The binder covers a largely helical face of the addiction module toxin RelE from Acidobacteriota, along with the target's N-terminal tail and a neighbouring loop. This surface mixes exposed aromatic and aliphatic side chains with charged and polar ones. The binder is a 63-residue miniprotein that approaches it through helix 1, helix 4 and a short C-terminal loop.

Target sequence: MPPPLKPVIWLGDSLRELKTFPAAVQDEMGFAIYLAQCRQKHVSAKPLKGLGAGVLEVVSDHRAGTFRAVYTVRFADRVYVLHAFQKKSETGVATPKADIDLIAQRLKQAAALNAQKG

Starting binder sequence: NELEELYETLKMKLPQYPDVYDDEDMIKLEKAYEKAKKEGDLKKAQKIVQKMGLKLYKKVRLF

Co-folded model of the target and the binder:
């Protein structure tokens, strides 16, 4: 029997922000997160360095801009969506420091929430 | 073999969504995947699986 889908926990305003993206971007990011719920990996999802194992970033390029979503796969029974944002082109390919700091903060929150689950 | 696992996962989910499962375009994608995989064209097979997955996801939609 296939294992049940991992529940998704949306931290902070990550869901609200993701819902502001173009519809095609929302579908692509939702698909990546859905695959994580199925214990599979989207082909475009890559490890986000510097935050330990099991933190993935998916990048969606659209004519309206470049969009990113960051979520966890390190927890056995839950997927935590940490951050969703549009990257401004002037900072190159690297994730801006402010977004990295927010992701790190929410990763700590995810770990705390995960430790409290019954 | 990550690609085969993804394809089989999608195939297990599809019957839950009859509108997508019986869709003529989805049936063509399944046949194209099998052909691309038989021919060893893994890049094409990967693109086809992604199209299949996205078509299925539009019926799931987390949000």
């Amino acid at each position: 029997m296939p294992p049940p889908l991992k529940p998704v926990i949306w931290l902070g305003d990550s869901l609200r922000e993701l819902k502001t993206f173009p519809a095609a971007v929302q579908d692509e990011m939702g698909f990546a997160i859905y695959l994580a719920q199925c214990r599979q990996k989207h082909v475009s999802a890559k490890p986000l360095k510097g935050l330990g194992a099991g933190v993935l970033e998916v990048v969606s390029d659209h004519r309206a801009g470049t969009f990113r979503a960051v979520y966890t796969v390190r927890f056995a029974d839950r997927v935590y969506v940490l951050h969703a944002f549009q990257k401004k082109s002037e900072t190159g390919v690297a994730t801006p420091k402010a977004d990295i700091d927010l992701i790190a903060q929410r990763l700590k929150q995810a770990a705390a929430l995960n430790a409290q689950k019954g | 073999n990550e690609l085969e696992e993804l394809y089989e996962t999608l195939k297990m989910k599809l019957p839950q969504y009859p509108d997508v499962y019986d869709d003529e375009d989805m049936i063509k994608l399944e046949k194209a995947y099998e052909k691309a995989k038989k021919e060893g064209d893994l890049k094409k097979a990967q693109k086809i699986v992604q199209k299949m997955g996205l078509k299925l996801y539009k019926k799931v939609r987390l949000f």

All structures and outcomes here are model predictions, untested by experiment. Every substitution is in the binder and is made on the working design, meaning the best one so far.

## Design 1: L54K and F63D

Problem: Binder L54, in helix 4, rests against target D27 and F31, while the terminal F63 lies among target W10, L15, L18, Q26 and G30. Can the L54K/F63D variant out-bind the starting design in the model?

Solution: No, it is predicted to fall short, and the starting design stays. No reliable pose emerges. Putting charges on two largely nonpolar contacts probably costs packing, though either substitution could be responsible.

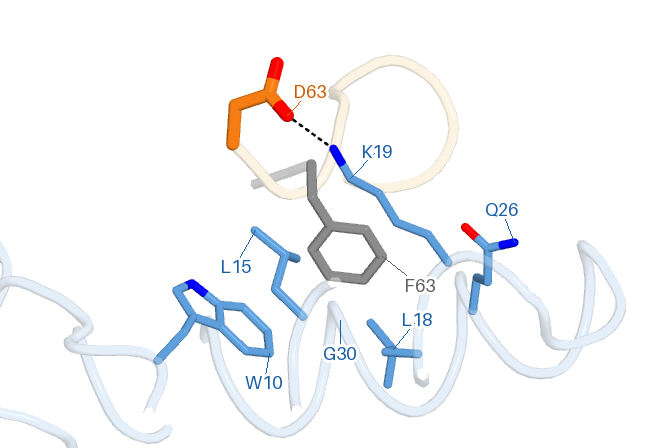
F63D near target W10, L15 and L18, with the old side chain in gray, the new one in orange and target residues in blue. These views use one predicted model apiece and draw its polar contacts as dashes; the text follows the consensus of the predictions, so the two can differ.

## Design 2: E5L and Y57N

Problem: Binder E5, in helix 1, only grazes target Q40, whereas Y57 in helix 4 spreads over target D27, G30, F31 and Y34. Should E5L with Y57N be considered a predicted downgrade?

Solution: Yes, a large one, and the pair is dropped. The model cannot place this binder with confidence. Losing the broad tyrosine ring is the likelier cause, but it is not tested alone.

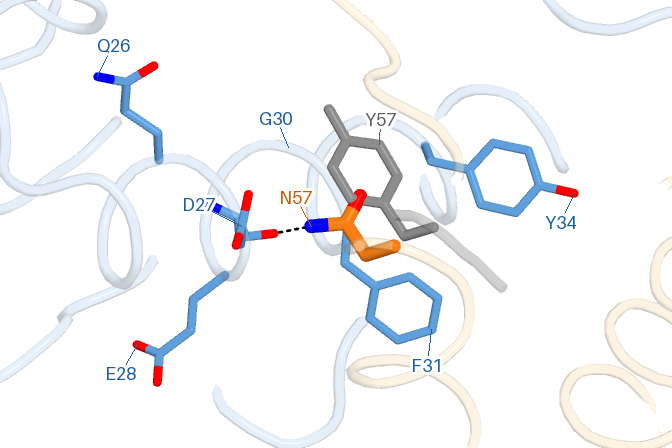
Y57N beside target D27, G30, F31 and Y34.

## Design 3: K13Y and L54F

Problem: Binder K13, in helix 1, brushes target L5, Y34 and C38, and L54 sits on target D27 and F31. Are K13Y and L54F deleterious to predicted binding?

Solution: No; together they are strongly advantageous, and this becomes the working design. Y13 packs against target P2, P3, L5 and C38 and hydrogen-bonds to the P3 backbone, while F54 keeps the leucine's partners. Binder L56 now meets target Y34, K58 forms a salt bridge with target D27, and R61 hydrogen-bonds to target Q26, although L62 and F63 give up some contacts. Both rings plausibly cover nonpolar surface better, but the credit cannot be divided.

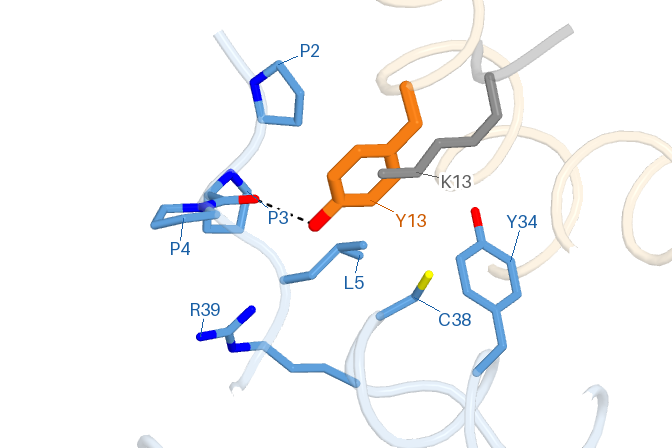
K13Y beside target P2, P3, L5 and C38.

## Design 4: L6N and Y13Q

Problem: In helix 1, binder L6 leans on target Q40, and Y13 holds the target's tail and C38. Can L6N with Y13Q be expected to out-bind the working design?

Solution: No, it falls far short in the prediction and is set aside. N6 adds a hydrogen bond to target Q40, but Q13 only skims target Y34. The pose shifts, separating binder T9 from target Q40 and binder M12 from target P2. New contacts from binder Q50 apparently cannot compensate.

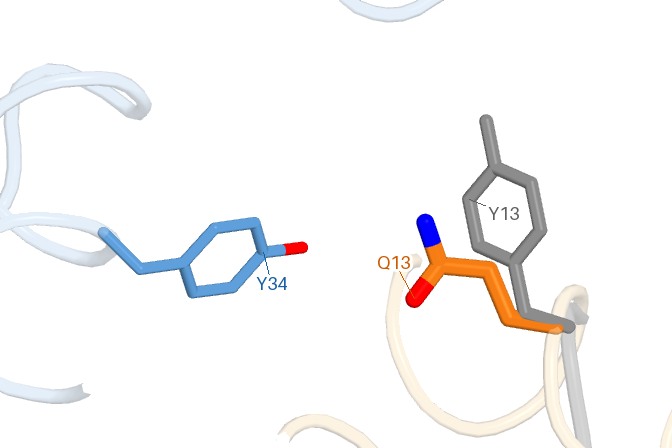
Y13Q near target Y34, with the old binder laid onto the new pose.

## Design 5: L56I

Problem: Binder L56, in helix 4, lies against target Y34. We would like to know whether L56I is a predicted step down.

Solution: Yes, it is, so leucine stays. Isoleucine still touches target Y34, and the contacts do not explain the loss. Its branching near the backbone may suit the helix less well.

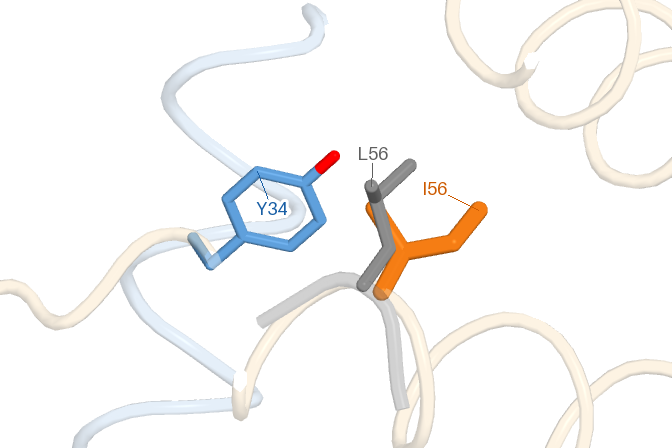
L56I next to target Y34.

## Design 6: F54V

Problem: Binder F54 covers target D27 and F31. Does F54V harm modelled binding?

Solution: Yes, severely, and F54 is retained. Valine touches target D27 but no longer F31, and binder R61 loses its hydrogen bond to target Q26. A few contacts form elsewhere, yet the likely lesson is that this position needs the length to reach the F31 ring.

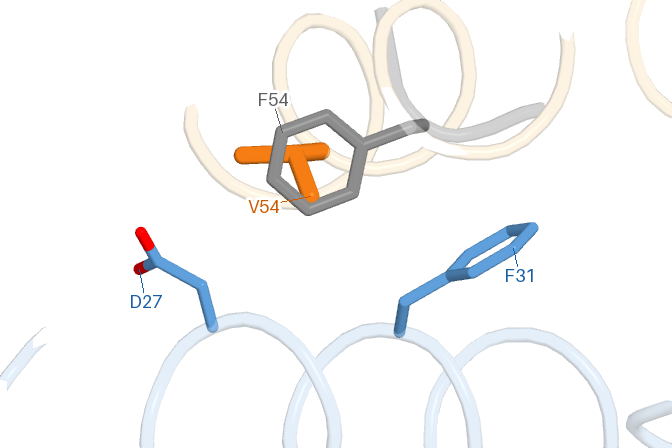
F54V opposite target D27 and F31.

## Design 7: E5D and L6K

Problem: Binder E5 lightly touches target Q40, and L6 packs against it. Can the E5D/L6K variant beat the working design's predicted binding?

Solution: No, it is predicted to be much weaker and is discarded. There is no dependable pose to inspect. Lysine might be repelled by nearby target K41, and aspartate favors helices less than glutamate does.

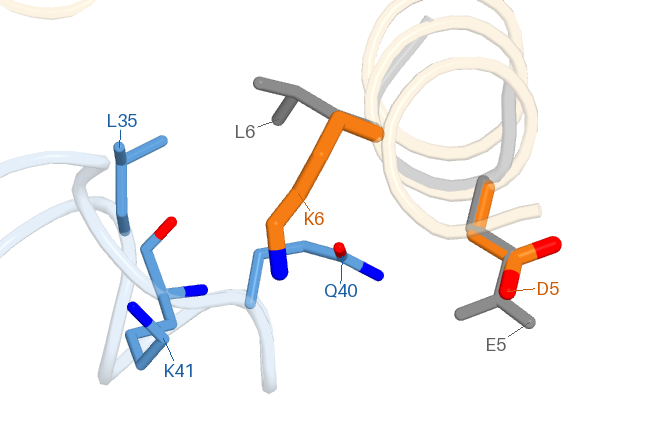
L6K and E5D near target L35, Q40 and K41, with the variant laid onto the earlier design's pose.

## Design 8: E2R

Problem: Binder E2, at the start of helix 1, makes only glancing contact with target Q40. Should E2R count as a downgrade in computed binding?

Solution: Yes, a steep downgrade, so E2 remains. The arginine puts a positive charge close to target K41, and repulsion is the likely cause. A residue with little direct contact can still matter through its charge.

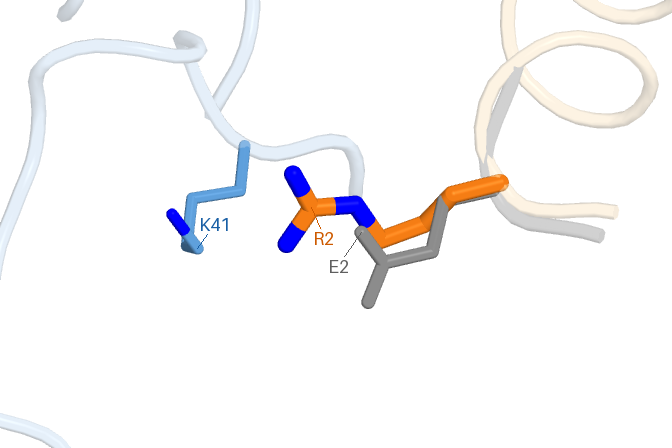
E2R near target K41.

## Design 9: Y13L and L56F

Problem: Binder Y13 contacts target P2, P3, L5 and C38, and L56 contacts target Y34. Is Y13L with L56F expected to be deleterious?

Solution: Yes, highly so, and neither is kept. The predicted placement is uncertain. Leucine cannot make the tyrosine's hydrogen bond, and phenylalanine may crowd target Y34, so either could contribute.

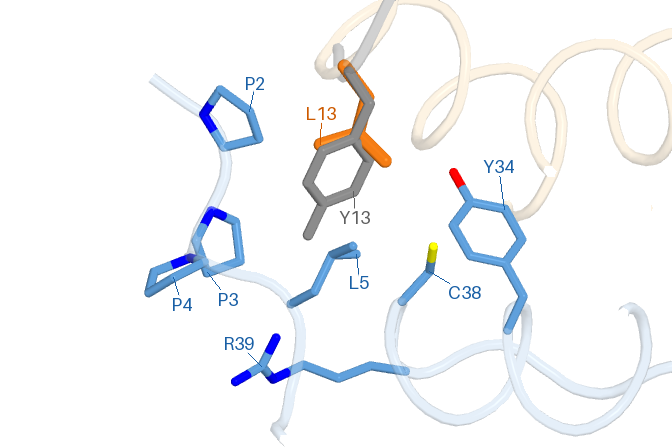
Y13L near target P2, P3, L5 and C38, with the variant laid onto the earlier design's pose.

## Design 10: F63L

Problem: Binder F63 nestles among target W10, L15, L18 and G30. Can F63L out-bind the working design in the model?

Solution: No, its predicted binding is weaker, and F63 stays. Leucine keeps only target W10, and the hydrogen bond from binder R61 to target Q26 disappears. Being hydrophobic seems insufficient without the ring's reach.

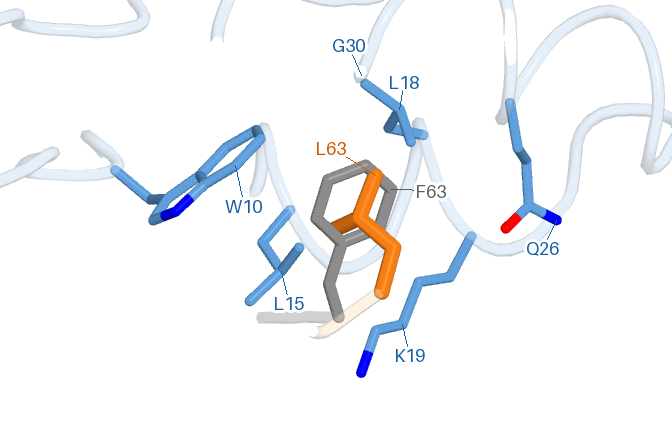
F63L beside target W10, L15, L18 and G30.

## Design 11: L10F and Y21E

Problem: Neither binder L10, in helix 1, nor Y21, in helix 2, has a consistent contact with the target. Is L10F with Y21E a predicted downgrade?

Solution: No, an upgrade, and both join the working design. F10 reaches target L35, while E21 stays off the interface. The added nonpolar contact is the natural explanation, though an indirect effect of E21 cannot be excluded.

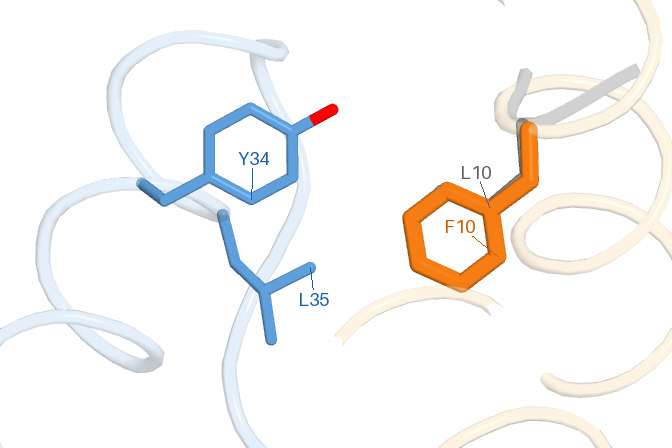
L10F near target Y34 and L35.

## Design 12: Y13H and R61L

Problem: Binder Y13 lies on target P2, L5 and C38 and bonds to the P3 backbone. Binder R61, in the terminal loop, hydrogen-bonds to target Q26 and pairs with D27. Are Y13H and R61L deleterious in the model?

Solution: Yes, they greatly weaken predicted binding and are dropped. The pose moves: H13 touches target L5 and hydrogen-bonds to Y34, while L61 meets target V8, W10, G30 and I33. Binder F63 leaves target L15 and L18. The new contacts seem a poor trade for the old anchors.

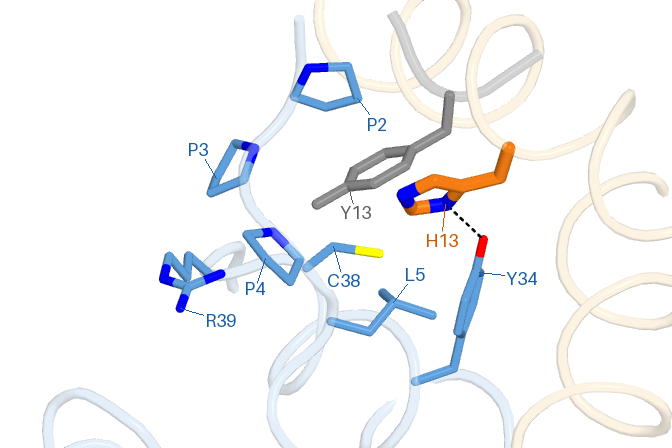
Y13H near target P2, P3, L5 and Y34.

## Design 13: K58R and F63E

Problem: Binder K58, in helix 4, forms a salt bridge with target D27, and F63 occupies the patch around target W10. Can K58R with F63E improve predicted binding?

Solution: No, it falls far short, leaving the working design unchanged. The model settles on no trustworthy pose. Arginine preserves the charge, so suspicion falls mainly on placing glutamate against a nonpolar patch.

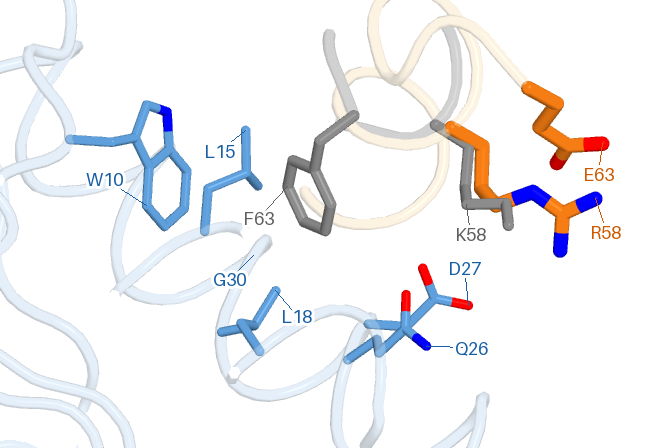
F63E and K58R near target W10, L15, L18 and D27, with the variant laid onto the earlier design's pose.

## Design 14: Q50Y

Problem: Binder Q50, in helix 4, just reaches target F31, H42 and V43. Should Q50Y be considered a predicted downgrade?

Solution: No, it is an upgrade and becomes the working design. Tyrosine packs against all three target residues and hydrogen-bonds to the V43 backbone. Its ring probably fills space that glutamine leaves open while still offering a polar group.

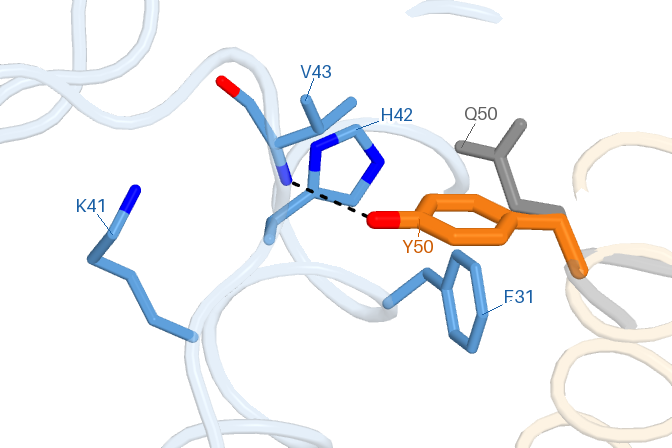
Q50Y beside target F31, H42 and V43.

## Design 15: Y13S and K58P

Problem: Binder Y13 grips the target's tail and C38, and K58 pairs with target D27. Is Y13S with K58P deleterious to computed binding?

Solution: Yes, very, and both are rejected. No convincing pose is found. Serine removes the ring, while proline removes the charge and probably distorts helix 4.

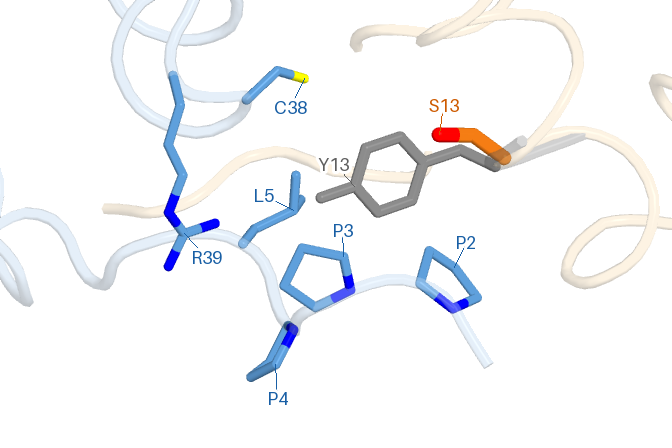
Y13S near target P2, P3, L5 and C38, with the variant laid onto the earlier design's pose.

## Design 16: F54Q and F63Y

Problem: Binder F54 rests on target D27 and F31, and F63 on target W10, L15, L18 and G30. Can F54Q with F63Y be expected to out-bind the working design?

Solution: No, it is predicted to fall short and is not kept. Q54 retains only target F31, and Y63 only target W10 and L15. Binder F10 gains target F31, but Y57 loses target D27 and R61 loses its bond to target Q26. Added polarity may loosen either site.

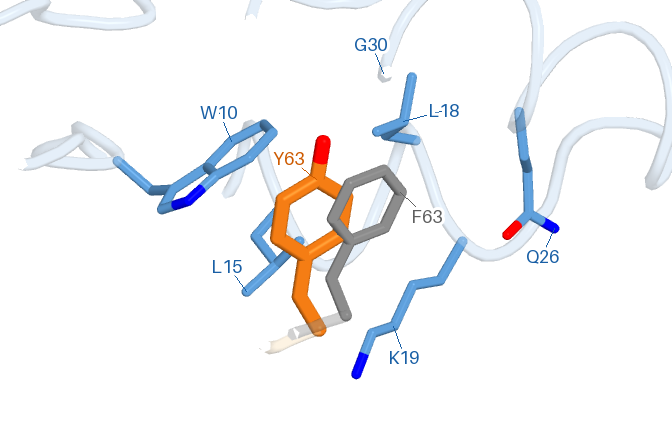
F63Y beside target W10, L15 and L18.

## What the target wants

The best binder is design 14, which carries L10F, K13Y, Y21E, Q50Y and L54F. It is predicted to bind far better than the start, with a confidently modelled interface.

Final binder sequence: NELEELYETFKMYLPQYPDVEDDEDMIKLEKAYEKAKKEGDLKKAQKIVYKMGFKLYKKVRLF

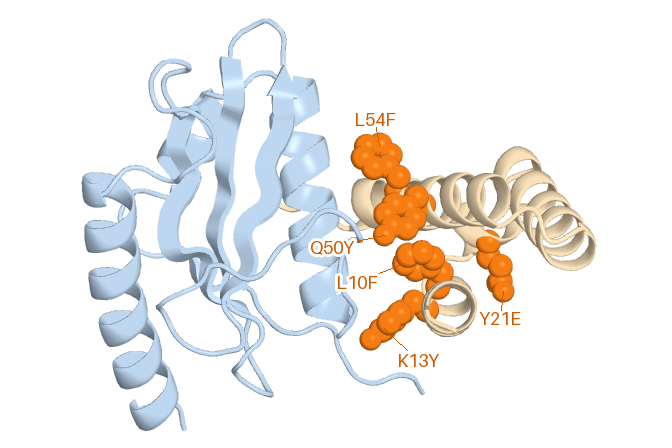
The final complex, with the target in pale blue, the binder in pale orange and side chains that differ from the start as orange spheres.

The predictions favor aromatic side chains across this surface. Tyrosine suits binder positions 13 and 50, where it combines packing with a hydrogen bond to the target backbone, at P3 and V43 respectively. Phenylalanine suits position 54 against target F31, position 63 against target W10, L15 and L18, and probably position 10 against target L35. Binder Y57 spans the target helix from D27 to Y34, and leucine is preferred to isoleucine at position 56. Single substitutions support the choices at 50, 54, 56 and 63, while the others rest on paired changes.

Around this core, the favored design keeps binder K58 and R61 paired with target D27, and binder L6 and T9 against target Q40. The predictions argue against positive charge near target K41, as at binder position 2, and against shrinking the aromatic anchors or replacing them with polar or charged side chains.